The binder covers a surface of bacterial ammonia monooxygenase made of several strands and their neighboring loops, where aromatic and aliphatic side chains lie among polar ones.

Target sequence: MSAIGQKLRKTQGGIILWCPACHSGHEVKLGRNGWAWNNRDDSPTIIPSVYMSVGDWKCHCIVKDGRIEYLTDSTHDLRGKSVELPDWPFSGEPT

Starting design, a helical minibinder of 89 residues: MDEEEEEYFEIFREALSSPDFKRRLQIVAAGLMGSDDSEVAREFAKLLEKSKDKREIKKAVKELLEKYKDDEELAFLLKALLRAIQEIK

In silico complex, binder last:
């Protein structure tokens, strides 16, 4: 992952945002098979919604204008809430 | 040092230090492997369920790495996970 500002990281085929509910990244693939991104690193909008499911864990969210809105079909404690998209953790970013 | 690998490594190292590290690893990996019902994440979850300890998890990660070695992004992620497992022996 390479840095895209404080909030995003770049992968080979997409971007990753930090989800405080999952305590992990959510990768979305950009391009014809994937998501649209408004090219803002400080206030990202990602279309369509982001969904991840493994076992009993579900996270379904909308990323808009630098905020994460968690939909109510999520299984975690942030379901139905909206939070500011956090800065990426573990950054040793210089400057 | 490869800062991209370092960030994956730090995420996995934190998950591995959890008392419930198998469940944390499943969630962490599913998020990093991509949205929308990742087949690889489900395969990893099944392998984790069968694994009794970190040595068996290491073996499972090596199997996935060999199977998906042509997927550069996934291989990079799996290599970082493998290094995190080796560090906490």
């Amino acid at each position: 992952m390479s840095a895209i500002g404080q909030k995003l990281r770049k992968t080979q085929g997409g971007i990753i945002l930090w989800c405080p509910a999952c305590h992990s990244g959510h990768e979305v693939k950009l391009g014809r098979n994937g998501w649209a991104w408004n090219n803002r690193d400080d206030s990202p909008t990602i279309i369509p919604s982001v969904y991840m499911s493994v076992g009993d864990w579900k996270c379904h969210c909308i990323v808009k204008d630098g905020r994460i809105e968690y939909l109510t079909d999520s299984t975690h404690d942030l379901r139905g809430k909206s939070v500011e998209l956090p800065d990426w953790p573990f950054s040793g970013e210089p400057t | 040092m490869d800062e991209e690998e370092e960030e994956y490594f730090e995420i996995f190292r934190e998950a591995l230090s959890s008392p419930d590290f198998k469940r944390r690893l499943q969630i962490v990996a599913a998020g990093l492997m991509g949205s929308d019902d990742s087949e690889v994440a489900r395969e990893f979850a099944k392998l984790l369920e069968k694994s009794k300890d970190k040595r068996e998890i290491k073996k499972a990660v090596k199997e996935l790495l060999e199977k998906y070695k042509d997927d550069e992004e996934l291989a990079f992620l799996l290599k970082a996970l493998l290094r995190a497992i080796q560090e906490i022996k």

All structures and effects on binding are a model's estimates, not measurements. Mutations are in the binder, and each variant is made from and compared with the best design so far.

## Variant 1

With Glu4Asp, Glu14Gln and Asp36Asn, predicted affinity stays about level. In the first helix, Asp4 loses hydrogen bonds to target Met1 and Ser2, and Gln14 leaves target His23 for Phe90, suggesting that these bonds are dispensable here. Loop position 36 remains peripheral. The mutations are not kept.

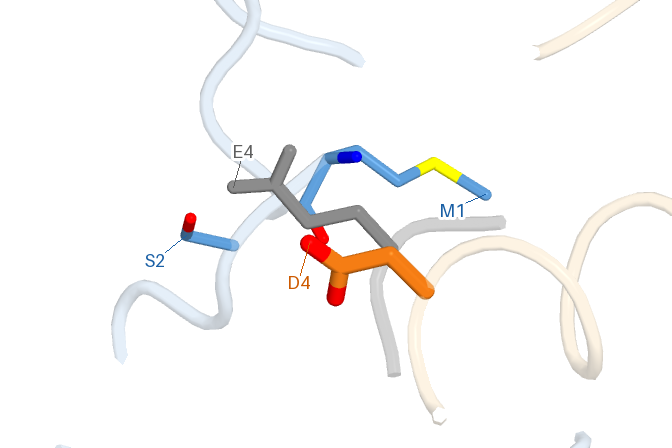
Glu4Asp, with the old side chain in gray, the new in orange, and target Met1 and Ser2 in blue. Only one of the repeated predictions is pictured each time, with dashes for its possible hydrogen bonds; a bond that most other predictions lack is treated as absent in the text.

## Variant 2

The computed outcome of Val28Thr is no real change in binding. Threonine, similar in shape, preserves this second-helix position's packing and backbone hydrogen bond with target Ser24. Valine stays.

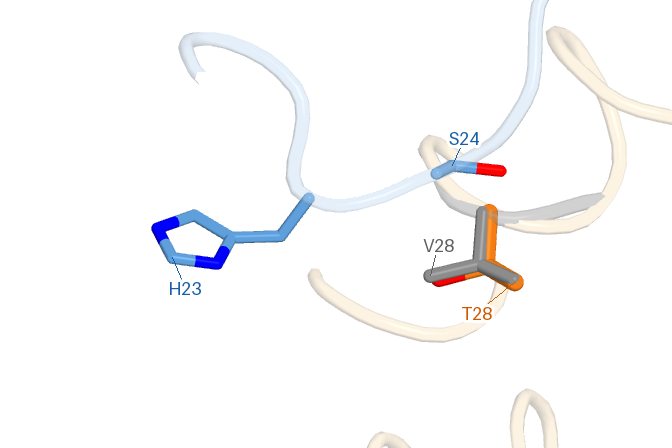
Val28Thr beside target His23 and Ser24.

## Variant 3

The Glu72Tyr mutation leaves predicted affinity essentially intact. Glu72, in the fifth helix, only grazes target Gln12, and tyrosine finds no lasting partner. It is not adopted.

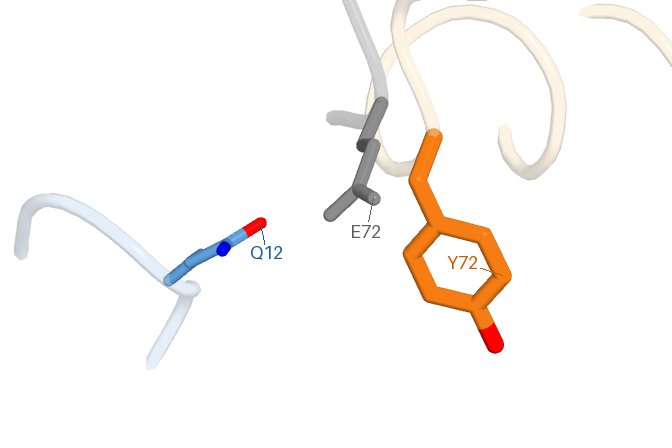
Glu72Tyr near target Gln12.

## Variant 4

Glu4Arg is expected to yield an equivalent binder. Like aspartate, arginine rests against target Met1 without glutamate's hydrogen bonds, so charge here seems unimportant at this stage. Glu4 remains.

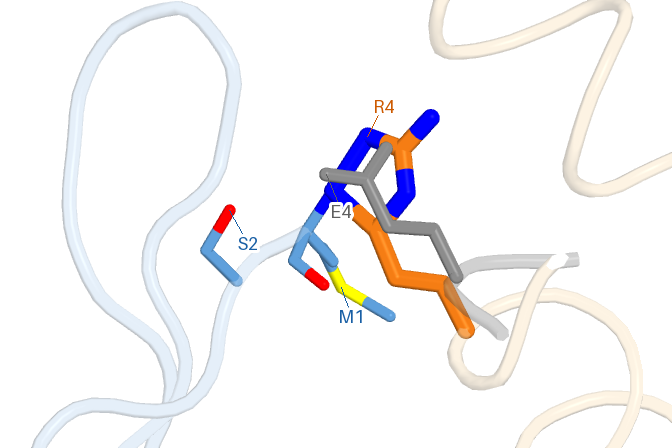
Glu4Arg beside target Met1 and Ser2.

## Variant 5

With Glu14Ala and Leu32Pro, predicted affinity falls sharply, and both are discarded. The binder cannot be placed reliably, so its new contacts are unknown. Alanine cannot reproduce Glu14's hydrogen bond to target His23, and proline may distort the second helix beside binder Gly31, whose backbone pairs with that of target Glu27.

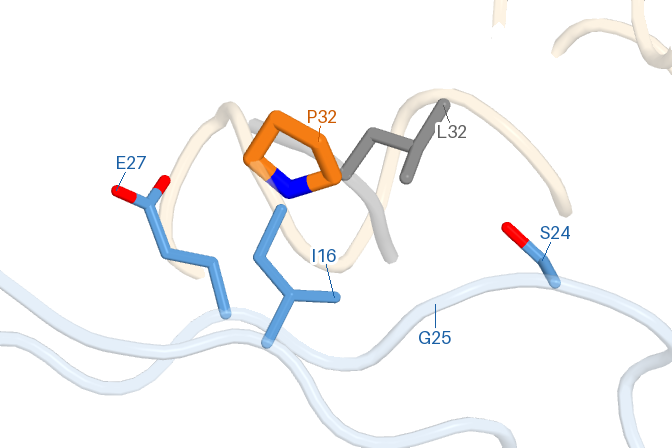
Leu32Pro laid onto the earlier design's pose, near target Ile16, Ser24, Gly25 and Glu27.

## Variant 6

The modelled outcome of Glu6Phe and Glu10Gln is a gain in binding. Glu6 has no stable partner, whereas Phe6 lies along target Gly92, Glu93 and Pro94. Gln10 retains contact with target Phe90. The ring plausibly extends the first helix's packing surface, although removing two negative charges may also help. Both are carried forward.

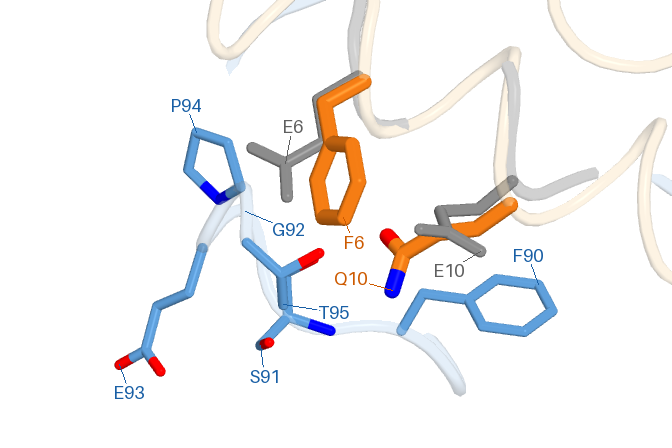
Glu6Phe and Glu10Gln along target Phe90 through Thr95.

## Variant 7

The Ala45Tyr mutation boosts predicted affinity and is kept. From the third helix, alanine scarcely reaches target Val54, while tyrosine covers both Val54 and Gly55, probably burying more surface.

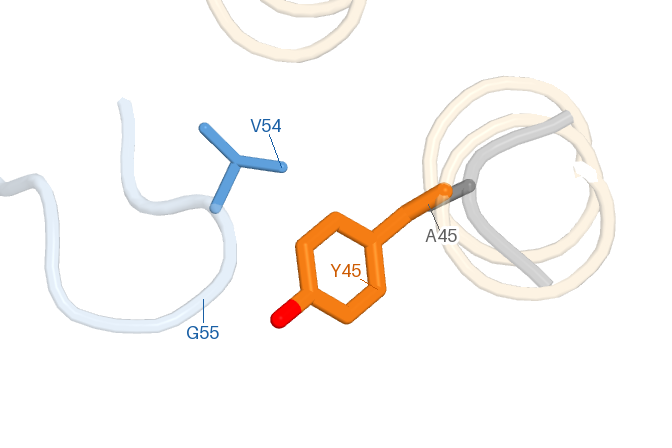
Ala45Tyr beside target Val54 and Gly55.

## Variant 8

Glu3Leu, Glu14Phe and Ala30Asp are predicted to yield a much looser binder and are dropped. Beforehand, Glu3 touches target Thr95, Glu14 touches Phe90, and Ala30 touches Met52 and Val54; afterward, no dependable arrangement emerges. Forcing Asp30's charge against that hydrophobic pair is a plausible cause, but the mutations are not tested separately.

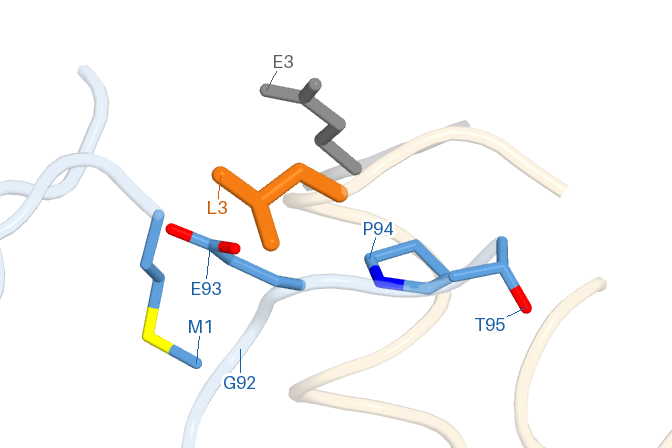
Glu3Leu near target Met1 and Gly92 through Thr95.

## Variant 9

With Glu7Ile, Ser35Gln and Glu73His, affinity is expected to increase. Ile7 replaces a salt bridge to target Arg9 and a hydrogen bond to Trp88 with packing against both. Gln35, in a loop, trades hydrogen bonds with the backbone of target Glu27 for contact with Trp35 and Tyr51. His73 leaves target Met1 and Thr11 to hydrogen-bond with Glu27, an acid likely better matched by histidine than by glutamate. All three are kept, their separate contributions unresolved.

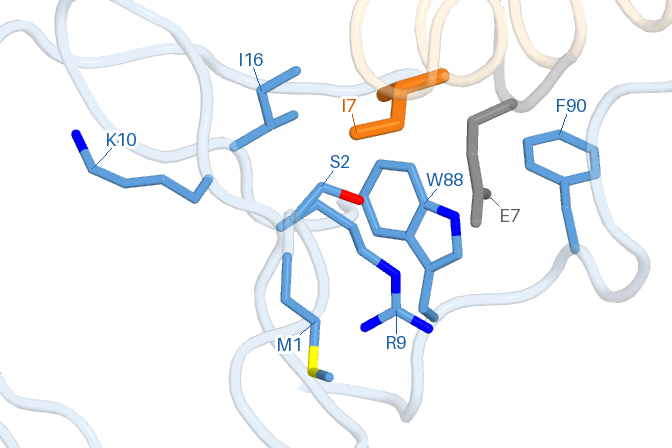
Glu7Ile among target residues including Met1, Arg9 and Trp88.

## Variant 10

The predicted outcome of Glu14His and Leu32Val is a loss of binding, so neither is retained. His14 adds target Trp18 to the existing Phe90 contact, but the shorter Val32 withdraws from target Ile16 and Gly25. Binder Tyr8 and Ile11 also lose packing, suggesting that the pair unsettles the surrounding interface.

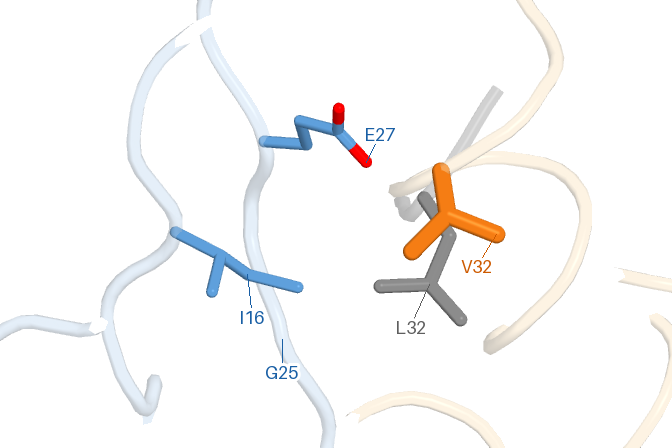
Leu32Val beside target Ile16, Gly25 and Glu27.

## Variant 11

The Gln10Arg and Ile27Thr mutations severely compromise modelled affinity and are rejected. Arg10 preserves glutamine's contacts with target Phe90 and Ser91. In the second helix, however, the smaller, polar Thr27 only brushes target Cys22 and Trp57, where isoleucine sits snugly. Lost hydrophobic packing is the likelier explanation, though the added charge may contribute.

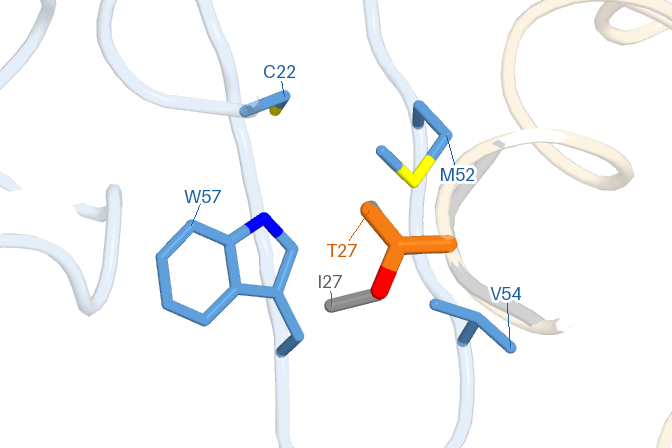
Ile27Thr near target Cys22, Met52, Val54 and Trp57.

## Variant 12

Glu3His and Tyr8Phe yield a far weaker binder in the prediction and are set aside. His3 loses a hydrogen bond to the backbone of target Ser2. Lacking the hydroxyl, Phe8 loses its hydrogen bond to target Glu27, along with packing against Thr11 and Ile16. Binder Gly31's backbone bond to Glu27 also disappears, so tyrosine may help align the first two helices on the target.

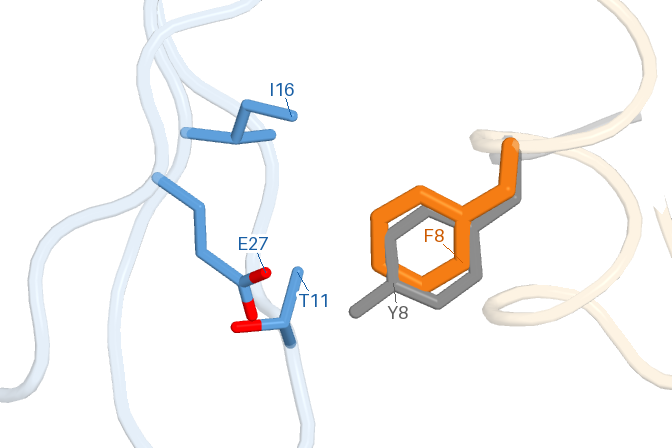
Tyr8Phe beside target Thr11, Ile16 and Glu27.

## Variant 13

With Val28Ala, computed affinity rises, and alanine is carried forward. It touches target Ser24 less than valine does, so local contacts do not explain the gain. The binder may settle differently: its Gln10 and Glu14 gain hydrogen bonds to target Trp88 and His23, respectively, although its Ile11 and Leu32 lose some packing.

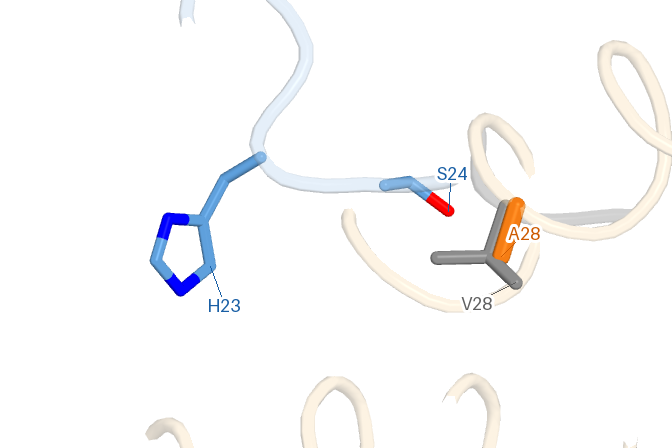
Val28Ala beside target His23 and Ser24.

## Variant 14

The expected outcome of Asp36Asn is essentially unchanged binding. Asparagine gives up a salt bridge to target Lys29 and merely skims Trp35, suggesting that this ion pair contributes little. Asp36 stays.

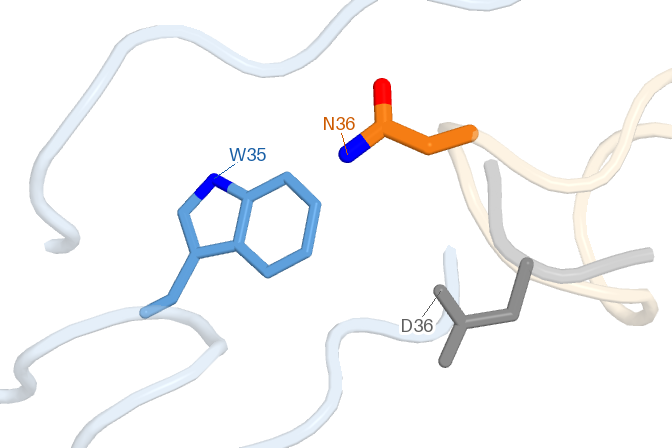
Asp36Asn near target Trp35, with the old binder laid onto the new pose.

## Variant 15

The Glu14His mutation spares predicted affinity but is not adopted. Histidine keeps contact with target Phe90, and new packing against Trp18 may offset the lost His23 hydrogen bond. The loss in variant 10 may therefore depend on Leu32Val or on that earlier background.

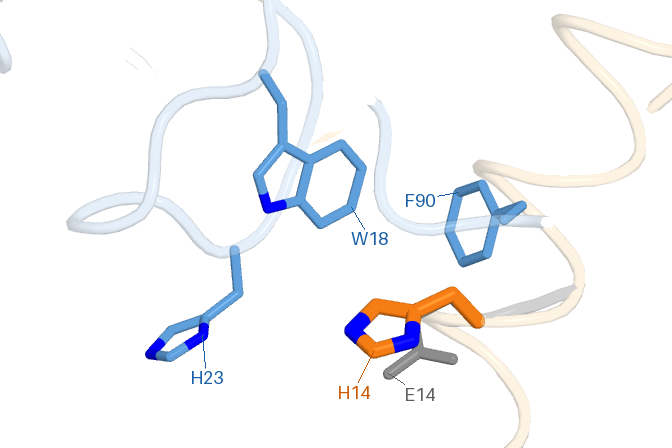
Glu14His among target Trp18, His23 and Phe90.

## Variant 16

Tyr8Phe, Ile11Gln, Ala28Val and Glu72Thr are modelled to yield a much looser binder, and none is kept. Phe8 again loses the bond to target Glu27, Thr72 loses one to Gln12, and Val28 returns to lean on Ser24, undoing a favorable mutation. Ile11 contacts target Ile16 and Trp88, whereas Gln11 bonds to the Gly25 backbone but brings a polar amide among Trp18, Trp88 and Phe90. Any of these changes could contribute.

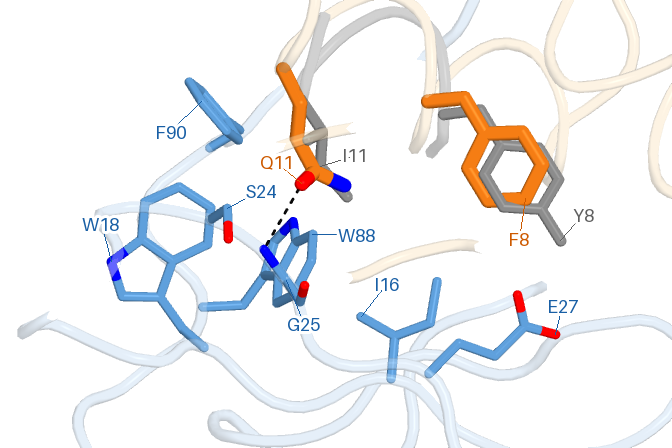
Ile11Gln and Tyr8Phe among target residues including Ile16, Trp18, Glu27 and Trp88.

## Variant 17

With Arg24Gln, Asp36Asn, Asp71Asn and Phe76Ile, affinity is predicted to increase, and all four are kept. Arg24, in the second helix, hydrogen-bonds to the backbone of target His23; Gln24 engages the backbones of both Cys22 and His23. Asn36 loses the salt bridge to target Lys29, position 71 remains without a partner, and position 76 still only grazes target Gln12. Gln24 offers the clearest explanation, but no variant isolates it.

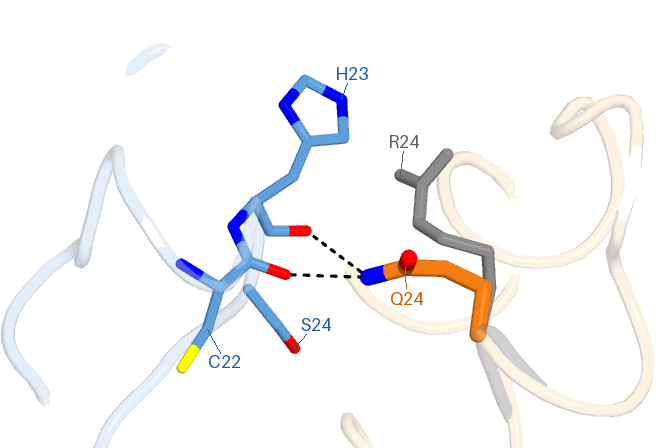
Arg24Gln beside target Cys22, His23 and Ser24.

## Variant 18

The computed outcome of Arg23Lys and Leu74Ile is no appreciable change in binding. Lys23 exchanges arginine's salt bridge to target Asp56 for packing against Trp57, perhaps an even trade. Position 74 makes no consistent target contact with either side chain. Neither mutation is retained.

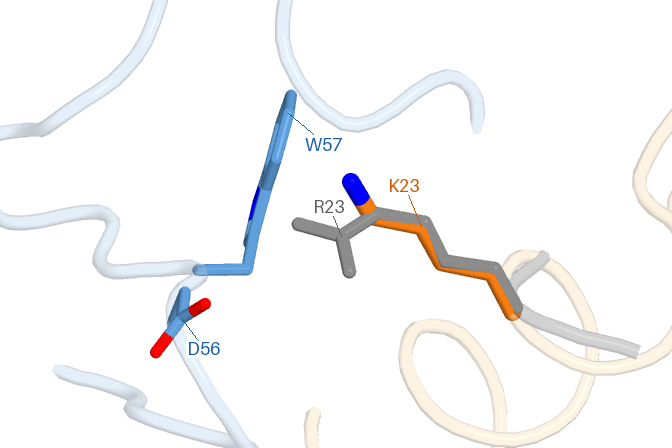
Arg23Lys near target Asp56 and Trp57.

## Variant 19

The Gln26Ala, Leu32Val and Leu78Phe mutations leave predicted affinity about the same and are not adopted. Val32 again retreats from target Ile16 and Gly25, while position 78 stays off the interface. Ala26 sits more closely against target Val54 than glutamine does, which may compensate.

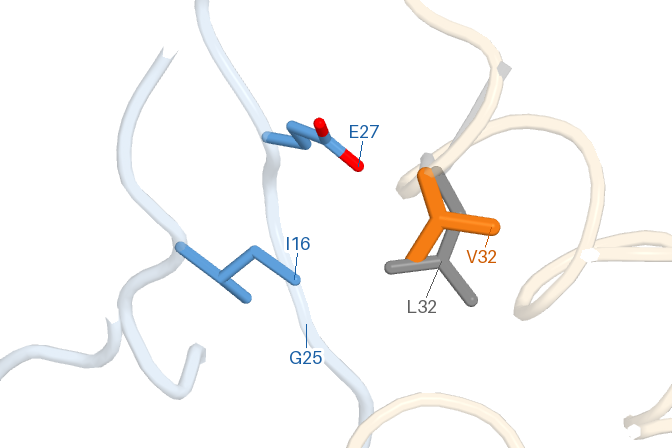
Leu32Val near target Ile16, Gly25 and Glu27.

## The resulting design

The best design overall is variant 17, predicted to bind far better than the start. It carries Glu6Phe, Glu7Ile, Glu10Gln, Arg24Gln, Val28Ala, Ser35Gln, Asp36Asn, Ala45Tyr, Asp71Asn, Glu73His and Phe76Ile, and its interface is modelled with confidence.

Final sequence: MDEEEFIYFQIFREALSSPDFKRQLQIAAAGLMGQNDSEVAREFYKLLEKSKDKREIKKAVKELLEKYKDNEHLAILLKALLRAIQEIK

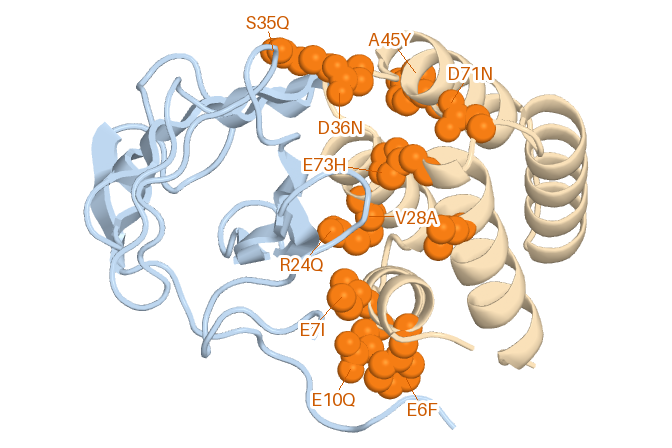
The final complex, with the target in pale blue, the binder in pale orange, and side chains that differ from the start as orange spheres.

The predictions favor nonpolar packing on two regions of this target. From the binder's first helix, Phe6 covers target Gly92 to Pro94, Ile7 meets Arg9 and Trp88, and Ile11 meets Ile16 and Trp88. From the next two helices, Ile27 lies against target Cys22 and Trp57, while small Ala30 and aromatic Tyr45 cover Val54. Alanine is preferred to valine at binder position 28. Only Tyr45 and Ala28 show their benefit as single mutations.

The favored polar contacts center on target Glu27, which hydrogen-bonds with binder Tyr8, His73 and the Gly31 backbone, and on the backbone of target Cys22 and His23, met by the amide of binder Gln24. Salt bridges from binder positions 23 and 36 appear expendable, and position 14 tolerates glutamine or histidine.

Judging from combined mutations, the predictions argue against polar or charged side chains at binder positions 11, 27 and 30, proline at position 32, and removal of the Tyr8 hydroxyl.